Client: The target is a HEAT repeat domain-containing protein from Capnocytophaga. Its site is a mostly helical surface that mixes charged, aromatic and aliphatic side chains.

Target sequence: MKNIFIEKLNQLDDDQKYDFIREVEFEETDEKWDFFNIIIANEAEYDLARIEALKIIAIYDIPNDKKPKIAQSLEHIITNEEDYLVRNYAIMALRNFIEYPTLIKLAKTIVSDSNEDENCRHNALSAIEKMPNEAKKEILTSLLTDKYMKPYVQQILDEM

Starting minibinder: MSLEQLRARHEKDIAAHAAHVARFAGLDPDSPEGKQEKIEVILSFLDVDTTLQFVLNEEARQA

The two are predicted to dock like this:
């Protein structure tokens, strides 16, 4: 069954898609979360549109019944996506999904990988910061020896 | 989007972010309106970063 917002999106050019996603952000129906998930999961979709949906997913409170499909899409993107910016914003969205053990494990792997892109590591740290203090202390302490991560991690530890 | 369109979008995003920051400063942050405007401050800040990256990538491609 097609989502009503997706039917409209498919009629738009790329610039119009960007603006339309920002309009759907304000819709009060929970069906908008199905729309955002369809966008981010579609590898053929305009990358700026996918990124805009990912930003909304990273920031808003999402109804619990809508989160499992989005979590699955995020895991797939972070593991498989070749587009650096789409992948990086999917990593940022992990901050809103810390209750998913597979996703928080991805964030821990990324933040700790010295070969990973620095911006991706920084966005993964945003998810770690959302964890309860006892759960995050060990991983944060381990990052104090990382030259790039140390100042960010020290700031978080100082505020704990 | 063309480089000119991306640059125009980026300038709009800068202005929008500044407007959201100003609007938020005049709101009670615990009110429903303040909470929503804080979301817009965050999203508009991310928009500035995103469209800047698209501009820089397009400039590099054309160089």
């Amino acid at each position: 069954m097609k989502n009503i917002f997706i039917e409209k999106l498919n009629q738009l050019d790329d610039d119009q898609k960007y603006d339309f996603i920002r309009e759907v952000e304000f819709e009060e129906t929970d069906e908008k979360w199905d729309f955002f998930n369809i966008i981010i999961a579609n590898e053929a979709e305009y990358d700026l549109a996918r990124i805009e949906a990912l930003k909304i997913i990273a920031i808003y409170d999402i109804p619990n019944d809508k989160k499992p499909k989005i979590a699955q899409s995020l895991e797939h993107i972070i593991t498989n996506e070749e587009d650096y910016l789409v992948r990086n914003y999917a990593i940022m969205a992990l901050r809103n999904f810390i209750e998913y053990p597979t996703l928080i494990k991805l964030a821990k792997t990324i933040v700790s990988d010295s070969n990973e892109d620095e911006n991706c590591r920084h966005n993964a740290l945003s998810a770690i910061e959302k964890m309860p203090n006892e759960a995050k202390k060990e991983i944060l302490t381990s990052l104090l020896t990382d030259k790039y991560m140390k100042p960010y991690v020290q700031q978080i530890l100082d505020e704990m | 989007m063309s480089l000119e369109q991306l640059r125009a979008r980026h300038e709009k995003d800068i202005a929008a972010h500044a407007a959201h920051v100003a609007r938020f400063a005049g709101l009670d942050p615990d009110s429903p309106e303040g909470k929503q405007e804080k979301i817009e401050v965050i999203l508009s800040f991310l928009d500035v970063d995103t469209t800047l990256q698209f501009v820089l990538n397009e400039e590099a491609r054309q160089a």

Consultant: The structures and binding outcomes here are all predictions, with no measured affinities behind them.

Client: The first step mutates the binder with R9->A + Q36->E. What happens?

Consultant: Predicted affinity falls sharply. In the starting binder, R9 on helix 1 forms salt bridges with target D15 and D19, while Q36 on helix 2 hydrogen-bonds to target Y60. Alanine cannot make those bridges, but the variant has no reliable bound model, so the cause is uncertain.

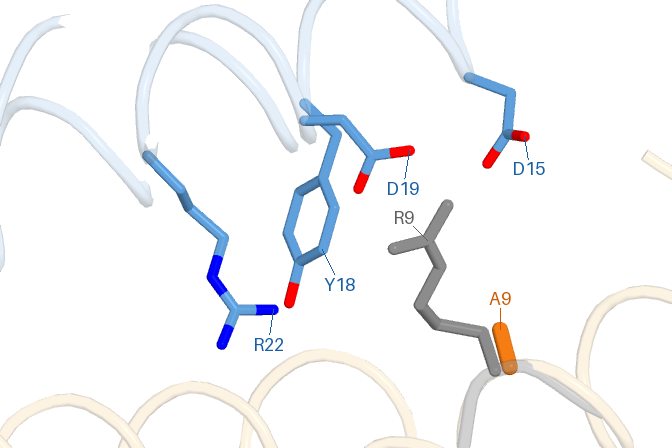
R9->A is overlaid on the earlier pose, with the old side chain gray, the new one orange, and target D15, Y18, D19 and R22 blue. Dashes in these pictures mark polar contacts in a single prediction; the text goes by what most predictions agree on, which may be fewer bonds.

Client: What about Q36->L + E40->M + I42->V + L43->E?

Consultant: The predicted effect is strongly negative, with no convincing placement on the target. Binder I42 and L43 both rest against target I59. Shrinking one and charging the other may spoil that hydrophobic patch, and leucine at 36 has no side-chain hydrogen bond to offer.

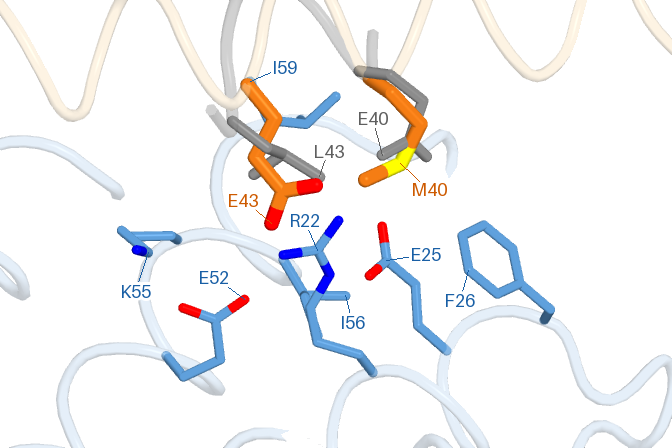
L43->E + E40->M are shown near target F26, K55 and I59.

Client: And L43->P + F54->L?

Consultant: Predicted affinity falls a long way, and the binding mode is unresolved. Proline probably distorts helix 2, while leucine replaces a ring that lies against target D47, L48, I51 and L85.

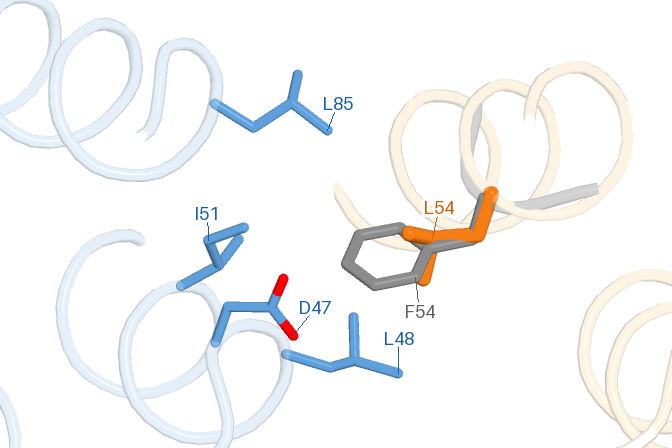
F54->L is overlaid on the earlier pose beside target D47, L48, I51 and L85.

Client: How does M1->I + L43->Y fare?

Consultant: Its predicted effect is very negative. Binder M1, in the terminal loop, touches target D15, and binder L43 fits against target K55 and I59. Tyrosine may be too bulky there, though no dependable complex shows it.

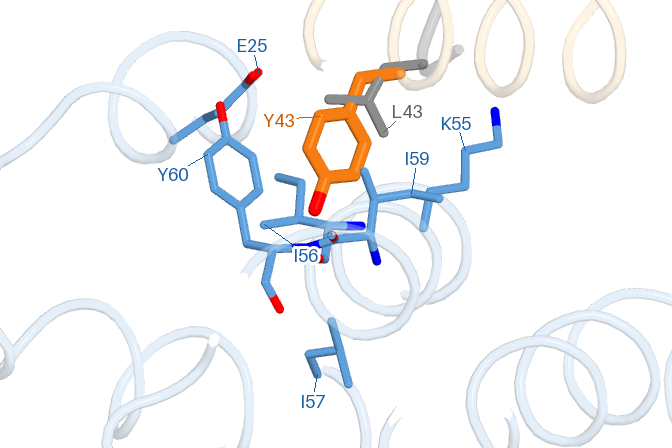
L43->Y is overlaid on the earlier pose near target K55, I56 and I59.

Client: What does R9->L + D47->N do?

Consultant: Predicted affinity falls steeply, leaving no trustworthy pose. Binder D47 pairs with target R22 and K55, much as binder R9 pairs with the target's aspartates. Both replacements are neutral, so lost salt bridges are a plausible cause.

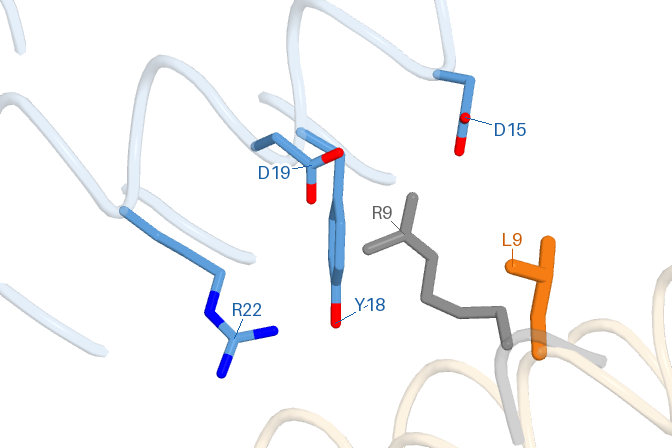
R9->L is overlaid on the earlier pose beside target D15, Y18 and D19.

Client: Next is I39->V + L43->F + L46->M + F54->W.

Consultant: The predicted effect is heavily negative. Binder I39 meets target I59 and Y60, and binder L46 meets target K55 and M92. All four positions stay hydrophobic, which suggests that shape matters too, but the new contacts cannot be modelled reliably.

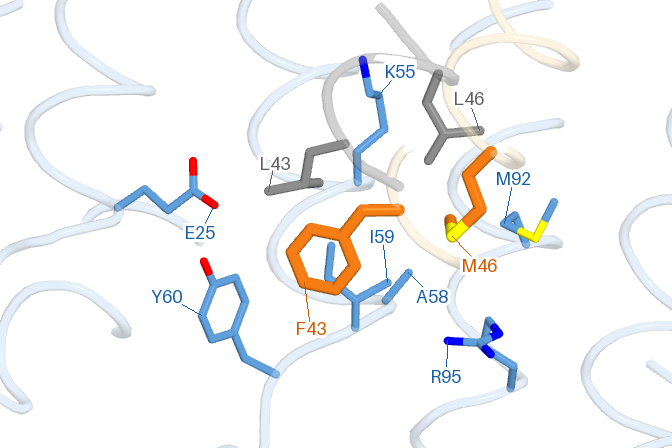
L43->F + L46->M are shown with target K55, I59 and M92.

Client: And R9->W + L46->Y + T50->F + T51->M?

Consultant: Predicted affinity falls greatly, without a settled pose. Binder T50 hydrogen-bonds to target K55 and Y89, whereas binder T51 only grazes target Y18. Every replacement adds bulk, and the binder loses both the T50 hydroxyl and the R9 charge. Any of these could contribute.

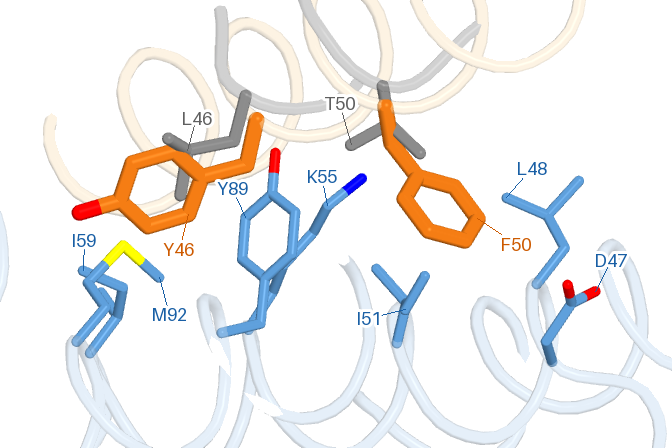
T50->F + L46->Y are overlaid on the earlier pose near target K55, Y89 and M92.

Client: What about L43->P + L46->M + F54->V + N57->Q?

Consultant: This is strongly negative for predicted binding, and the binder's placement is unclear. Proline again probably disturbs helix 2, and valine has less reach than phenylalanine. Binder N57 has only a faint contact with target L85 to lose.

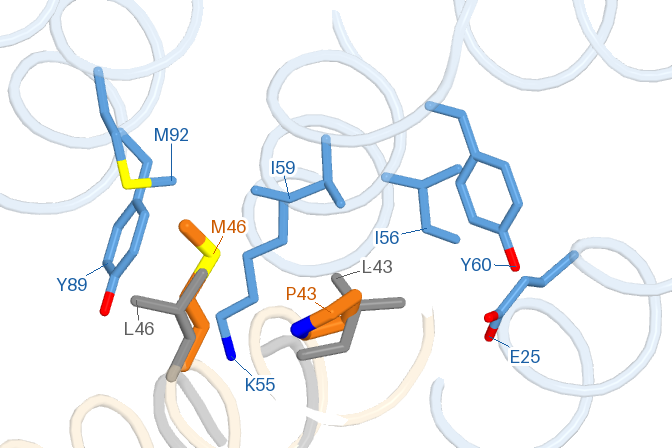
L46->M + L43->P are overlaid on the earlier pose near target K55, I59 and M92.

Client: What comes of F54->M + N57->M?

Consultant: Predicted affinity rises greatly, and this becomes the parent sequence. Binder M54 keeps only target L48 of the ring's former partners, but M57 now lies against target Y84 and L85. Flexible methionines may let the helix settle better, though neither mutation is tested alone. Elsewhere, binder E40 gains a salt bridge to target R22, while binder R9 loses its bridge to target D15.

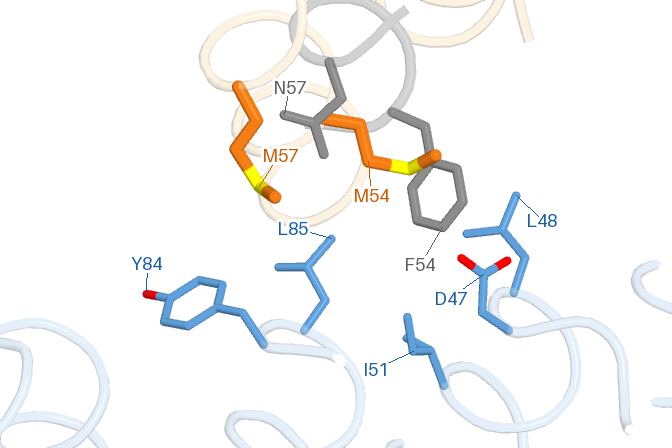
F54->M + N57->M are shown with target L48, Y84 and L85.

Client: On that parent sequence, what does L46->M + Q53->E + M54->R + V55->I do?

Consultant: The predicted effect is positive, so all four carry forward. Binder R54 trades contact with target L48 for salt bridges to target D47 and D83, and leans on target L85. That charge pairing may outweigh the hydrogen bonds lost to target K55 from position 46 and to target Y89 from binder D49. Binder E53 still touches target L85, and I55 has no stable partner.

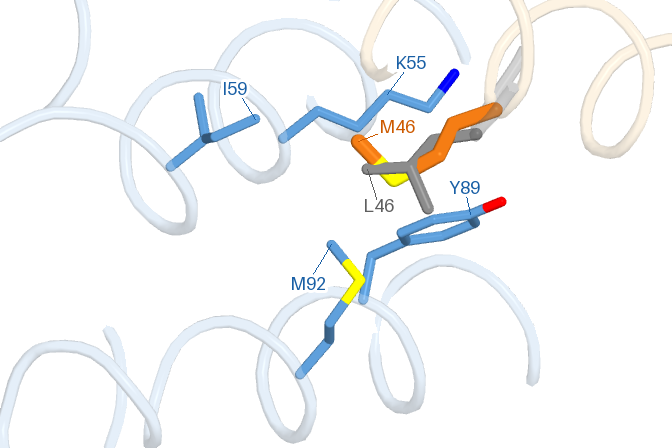
L46->M is shown beside target K55, I59, Y89 and M92.

Client: How about M1->R + I39->Y + E40->W + D47->Q?

Consultant: Predicted affinity falls far below that of the parent sequence, with no credible complex. Binder E40 and D47 both pair with target R22, and both lose their charge. The large rings at 39 and 40 may also crowd the interface.

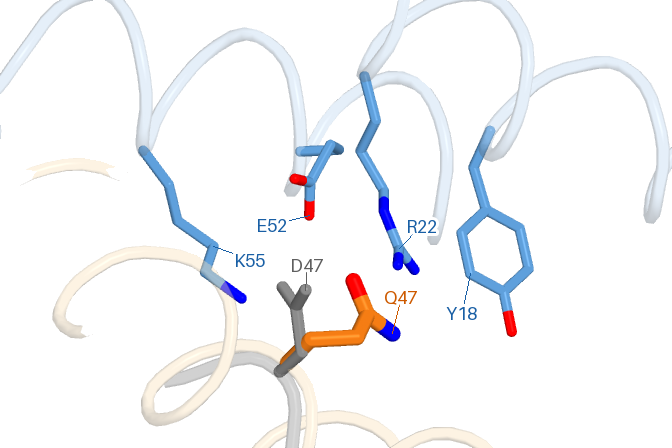
D47->Q is shown with target Y18, R22, E52 and K55.

Client: And D13->Q + E40->K + S44->A + T50->I?

Consultant: The predicted effect is sharply negative, and the pose is uncertain. Lysine at 40 could repel target R22, and isoleucine at 50 lacks a hydroxyl for target K55 and Y89. Binder D13's hydrogen bond to target Y18 is also at stake, while binder S44 merely brushes target R22.

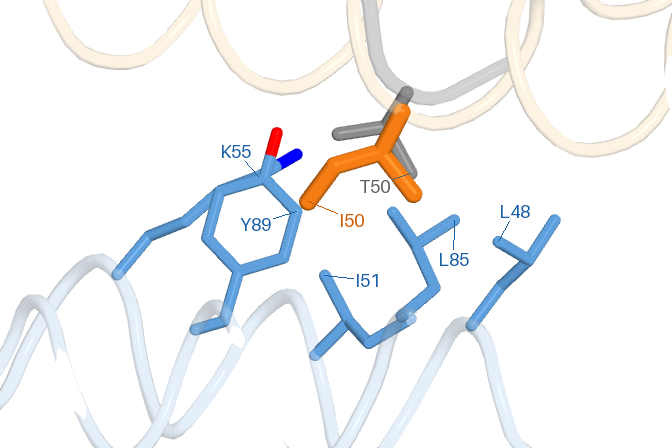
T50->I is overlaid on the earlier pose near target I51, K55 and Y89.

Client: What follows from M1->I + D13->N?

Consultant: Predicted affinity rises, and both mutations join the parent sequence. Binder I1 keeps target Y46 but leaves target D15, and binder N13 retains the hydrogen bond to target Y18. Binder R54 loses its bridge to target D83, so the contacts do not explain the gain. The result does suggest that L43->Y is the problem in the earlier step containing M1->I.

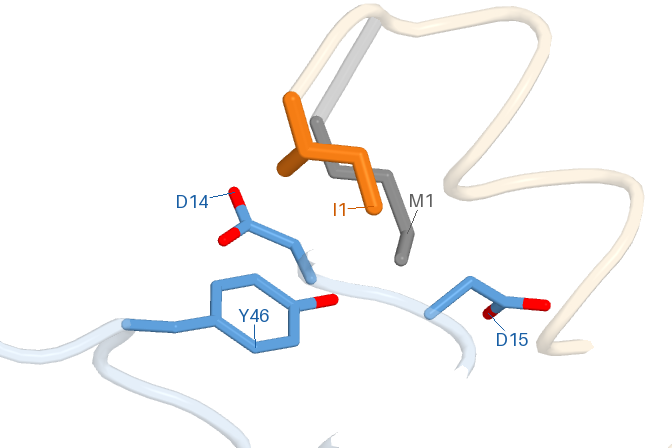
M1->I is shown near target D14, D15 and Y46.

Client: What about R9->K + M46->F?

Consultant: There is a large fall in predicted affinity, and no reliable pose. Lysine keeps the charge but may not reproduce arginine's bonds to target D15 and D19. Phenylalanine may fit poorly where methionine lies along target K55 and M92.

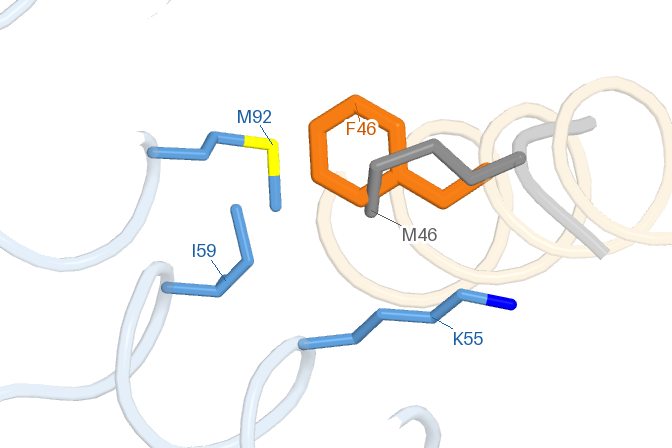
M46->F is shown with target K55, I59 and M92.

Client: And R9->F + L43->D?

Consultant: The predicted effect is severely negative. Phenylalanine cannot form binder R9's salt bridges, and aspartate puts a charge where leucine covers target I59. Both are likely costs, although the bound arrangement is unresolved.

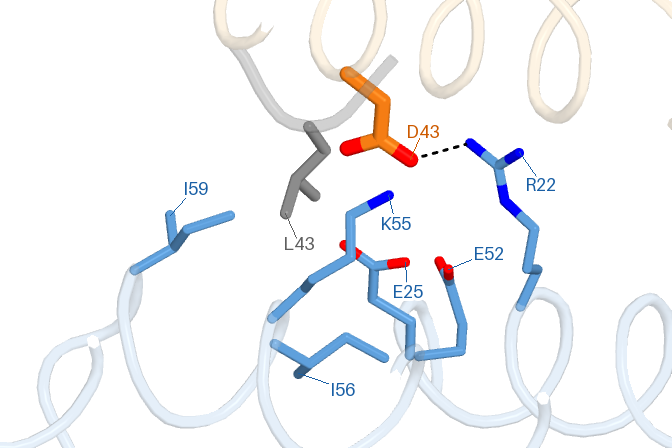
L43->D is shown near target R22, K55 and I59.

Client: How does E40->Q + S44->G compare?

Consultant: Predicted affinity is essentially unchanged, and the parent sequence stays. Binder Q40 replaces the salt bridge with hydrogen bonds to target R22 and E25, still touching target F26. Relief of repulsion from target E25 may offset the lost bridge. Binder G44 gives up only a marginal contact.

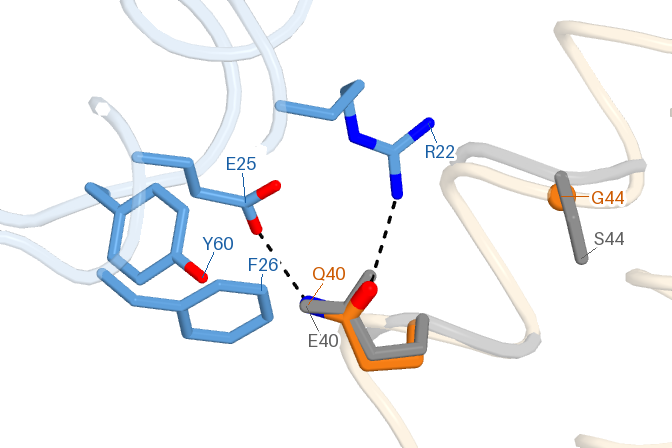
E40->Q + S44->G are shown with target R22, E25 and F26.

Client: What does R9->L + D47->E give?

Consultant: Predicted affinity falls steeply, with no well-defined complex. Glutamate keeps its charge but may be too long for the pairing with target R22 and K55. Losing binder R9's salt bridges could equally account for the result.

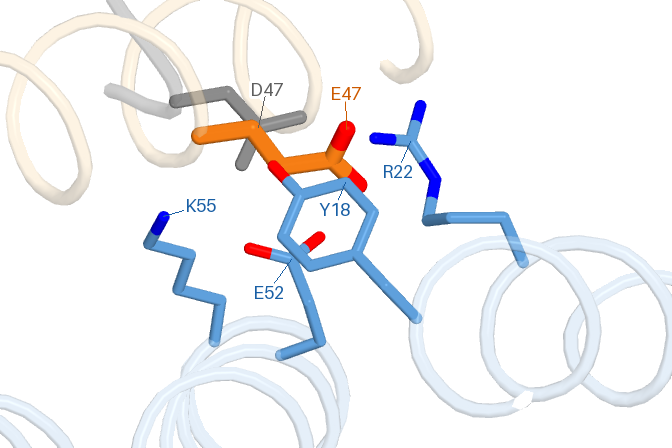
D47->E is overlaid on the earlier pose near target R22, E52 and K55.

Client: And I42->W + L43->W?

Consultant: The predicted effect is strongly negative. Both tryptophans still reach target I59, but binder I39 loses that contact, Q36 loses its hydrogen bond to target Y60, and binder K12 loses its bridge to target D15. The larger rings may displace the binder.

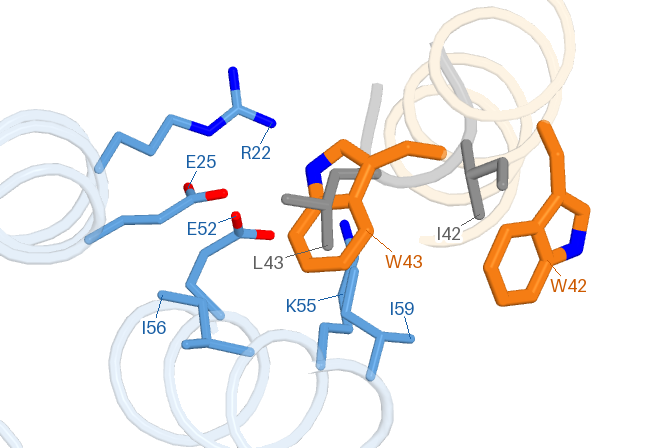
L43->W + I42->W are shown with target K55, I56 and I59.

Client: What about I42->L + R54->Q?

Consultant: Predicted affinity falls sharply, and no pose is dependable. Glutamine cannot keep binder R54's salt bridge to target D47, and leucine presents a different shape to target I59. Their effects cannot be separated.

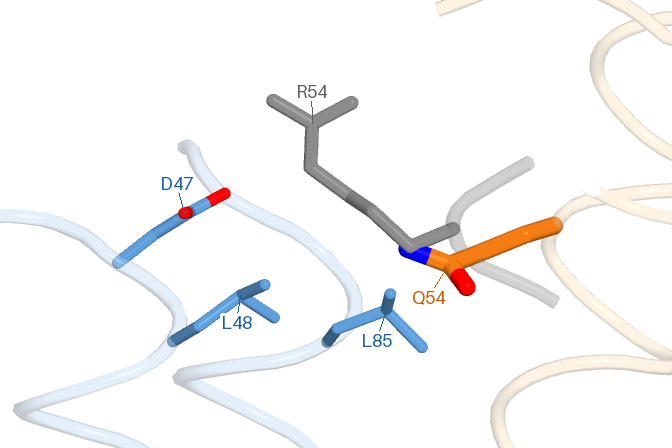
R54->Q is shown beside target D47, L48 and L85.

Client: Which design comes out best overall?

Consultant: It is the parent sequence that emerges from M1->I + D13->N, with predicted affinity far above the start. Altogether it carries M1->I + D13->N + L46->M + Q53->E + F54->R + V55->I + N57->M.

Final sequence: ISLEQLRARHEKNIAAHAAHVARFAGLDPDSPEGKQEKIEVILSFMDVDTTLERILMEEARQA

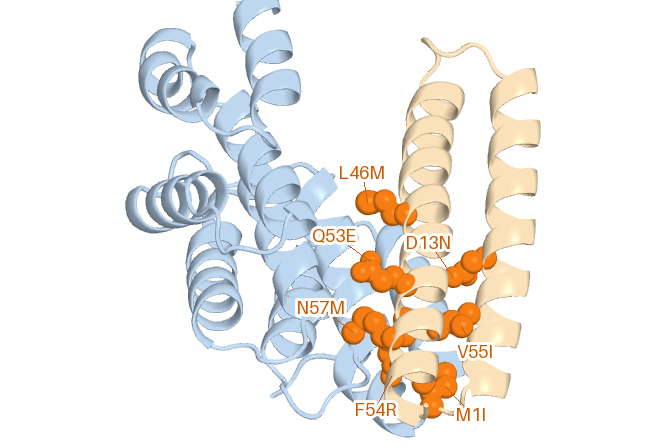
The final complex shows the target in pale blue and the binder in pale orange, with side chains that differ from the start as orange spheres.

Client: So what does this target want from a binder?

Consultant: The predictions favor a helix with moderately sized hydrophobic side chains: binder I39, I42 and L43 around target I59, M46 against target K55 and M92, and M57 against target Y84 and L85.

They also favor complementary charges around those contacts, with arginine at binder 9 for target D15 and D19, aspartate at 47 for target R22 and K55, and arginine at 54 for target D47. Binder N13, Q36 and T50 supply hydrogen bonds to target Y18, Y60 and Y89 respectively. Binder position 40 accepts glutamate or glutamine.

They disfavor proline, acids or aromatic rings at binder 43, rings at 46, and replacing binder R9, D47 or T50. Because every step combines mutations, these preferences are inferences from the pattern across steps.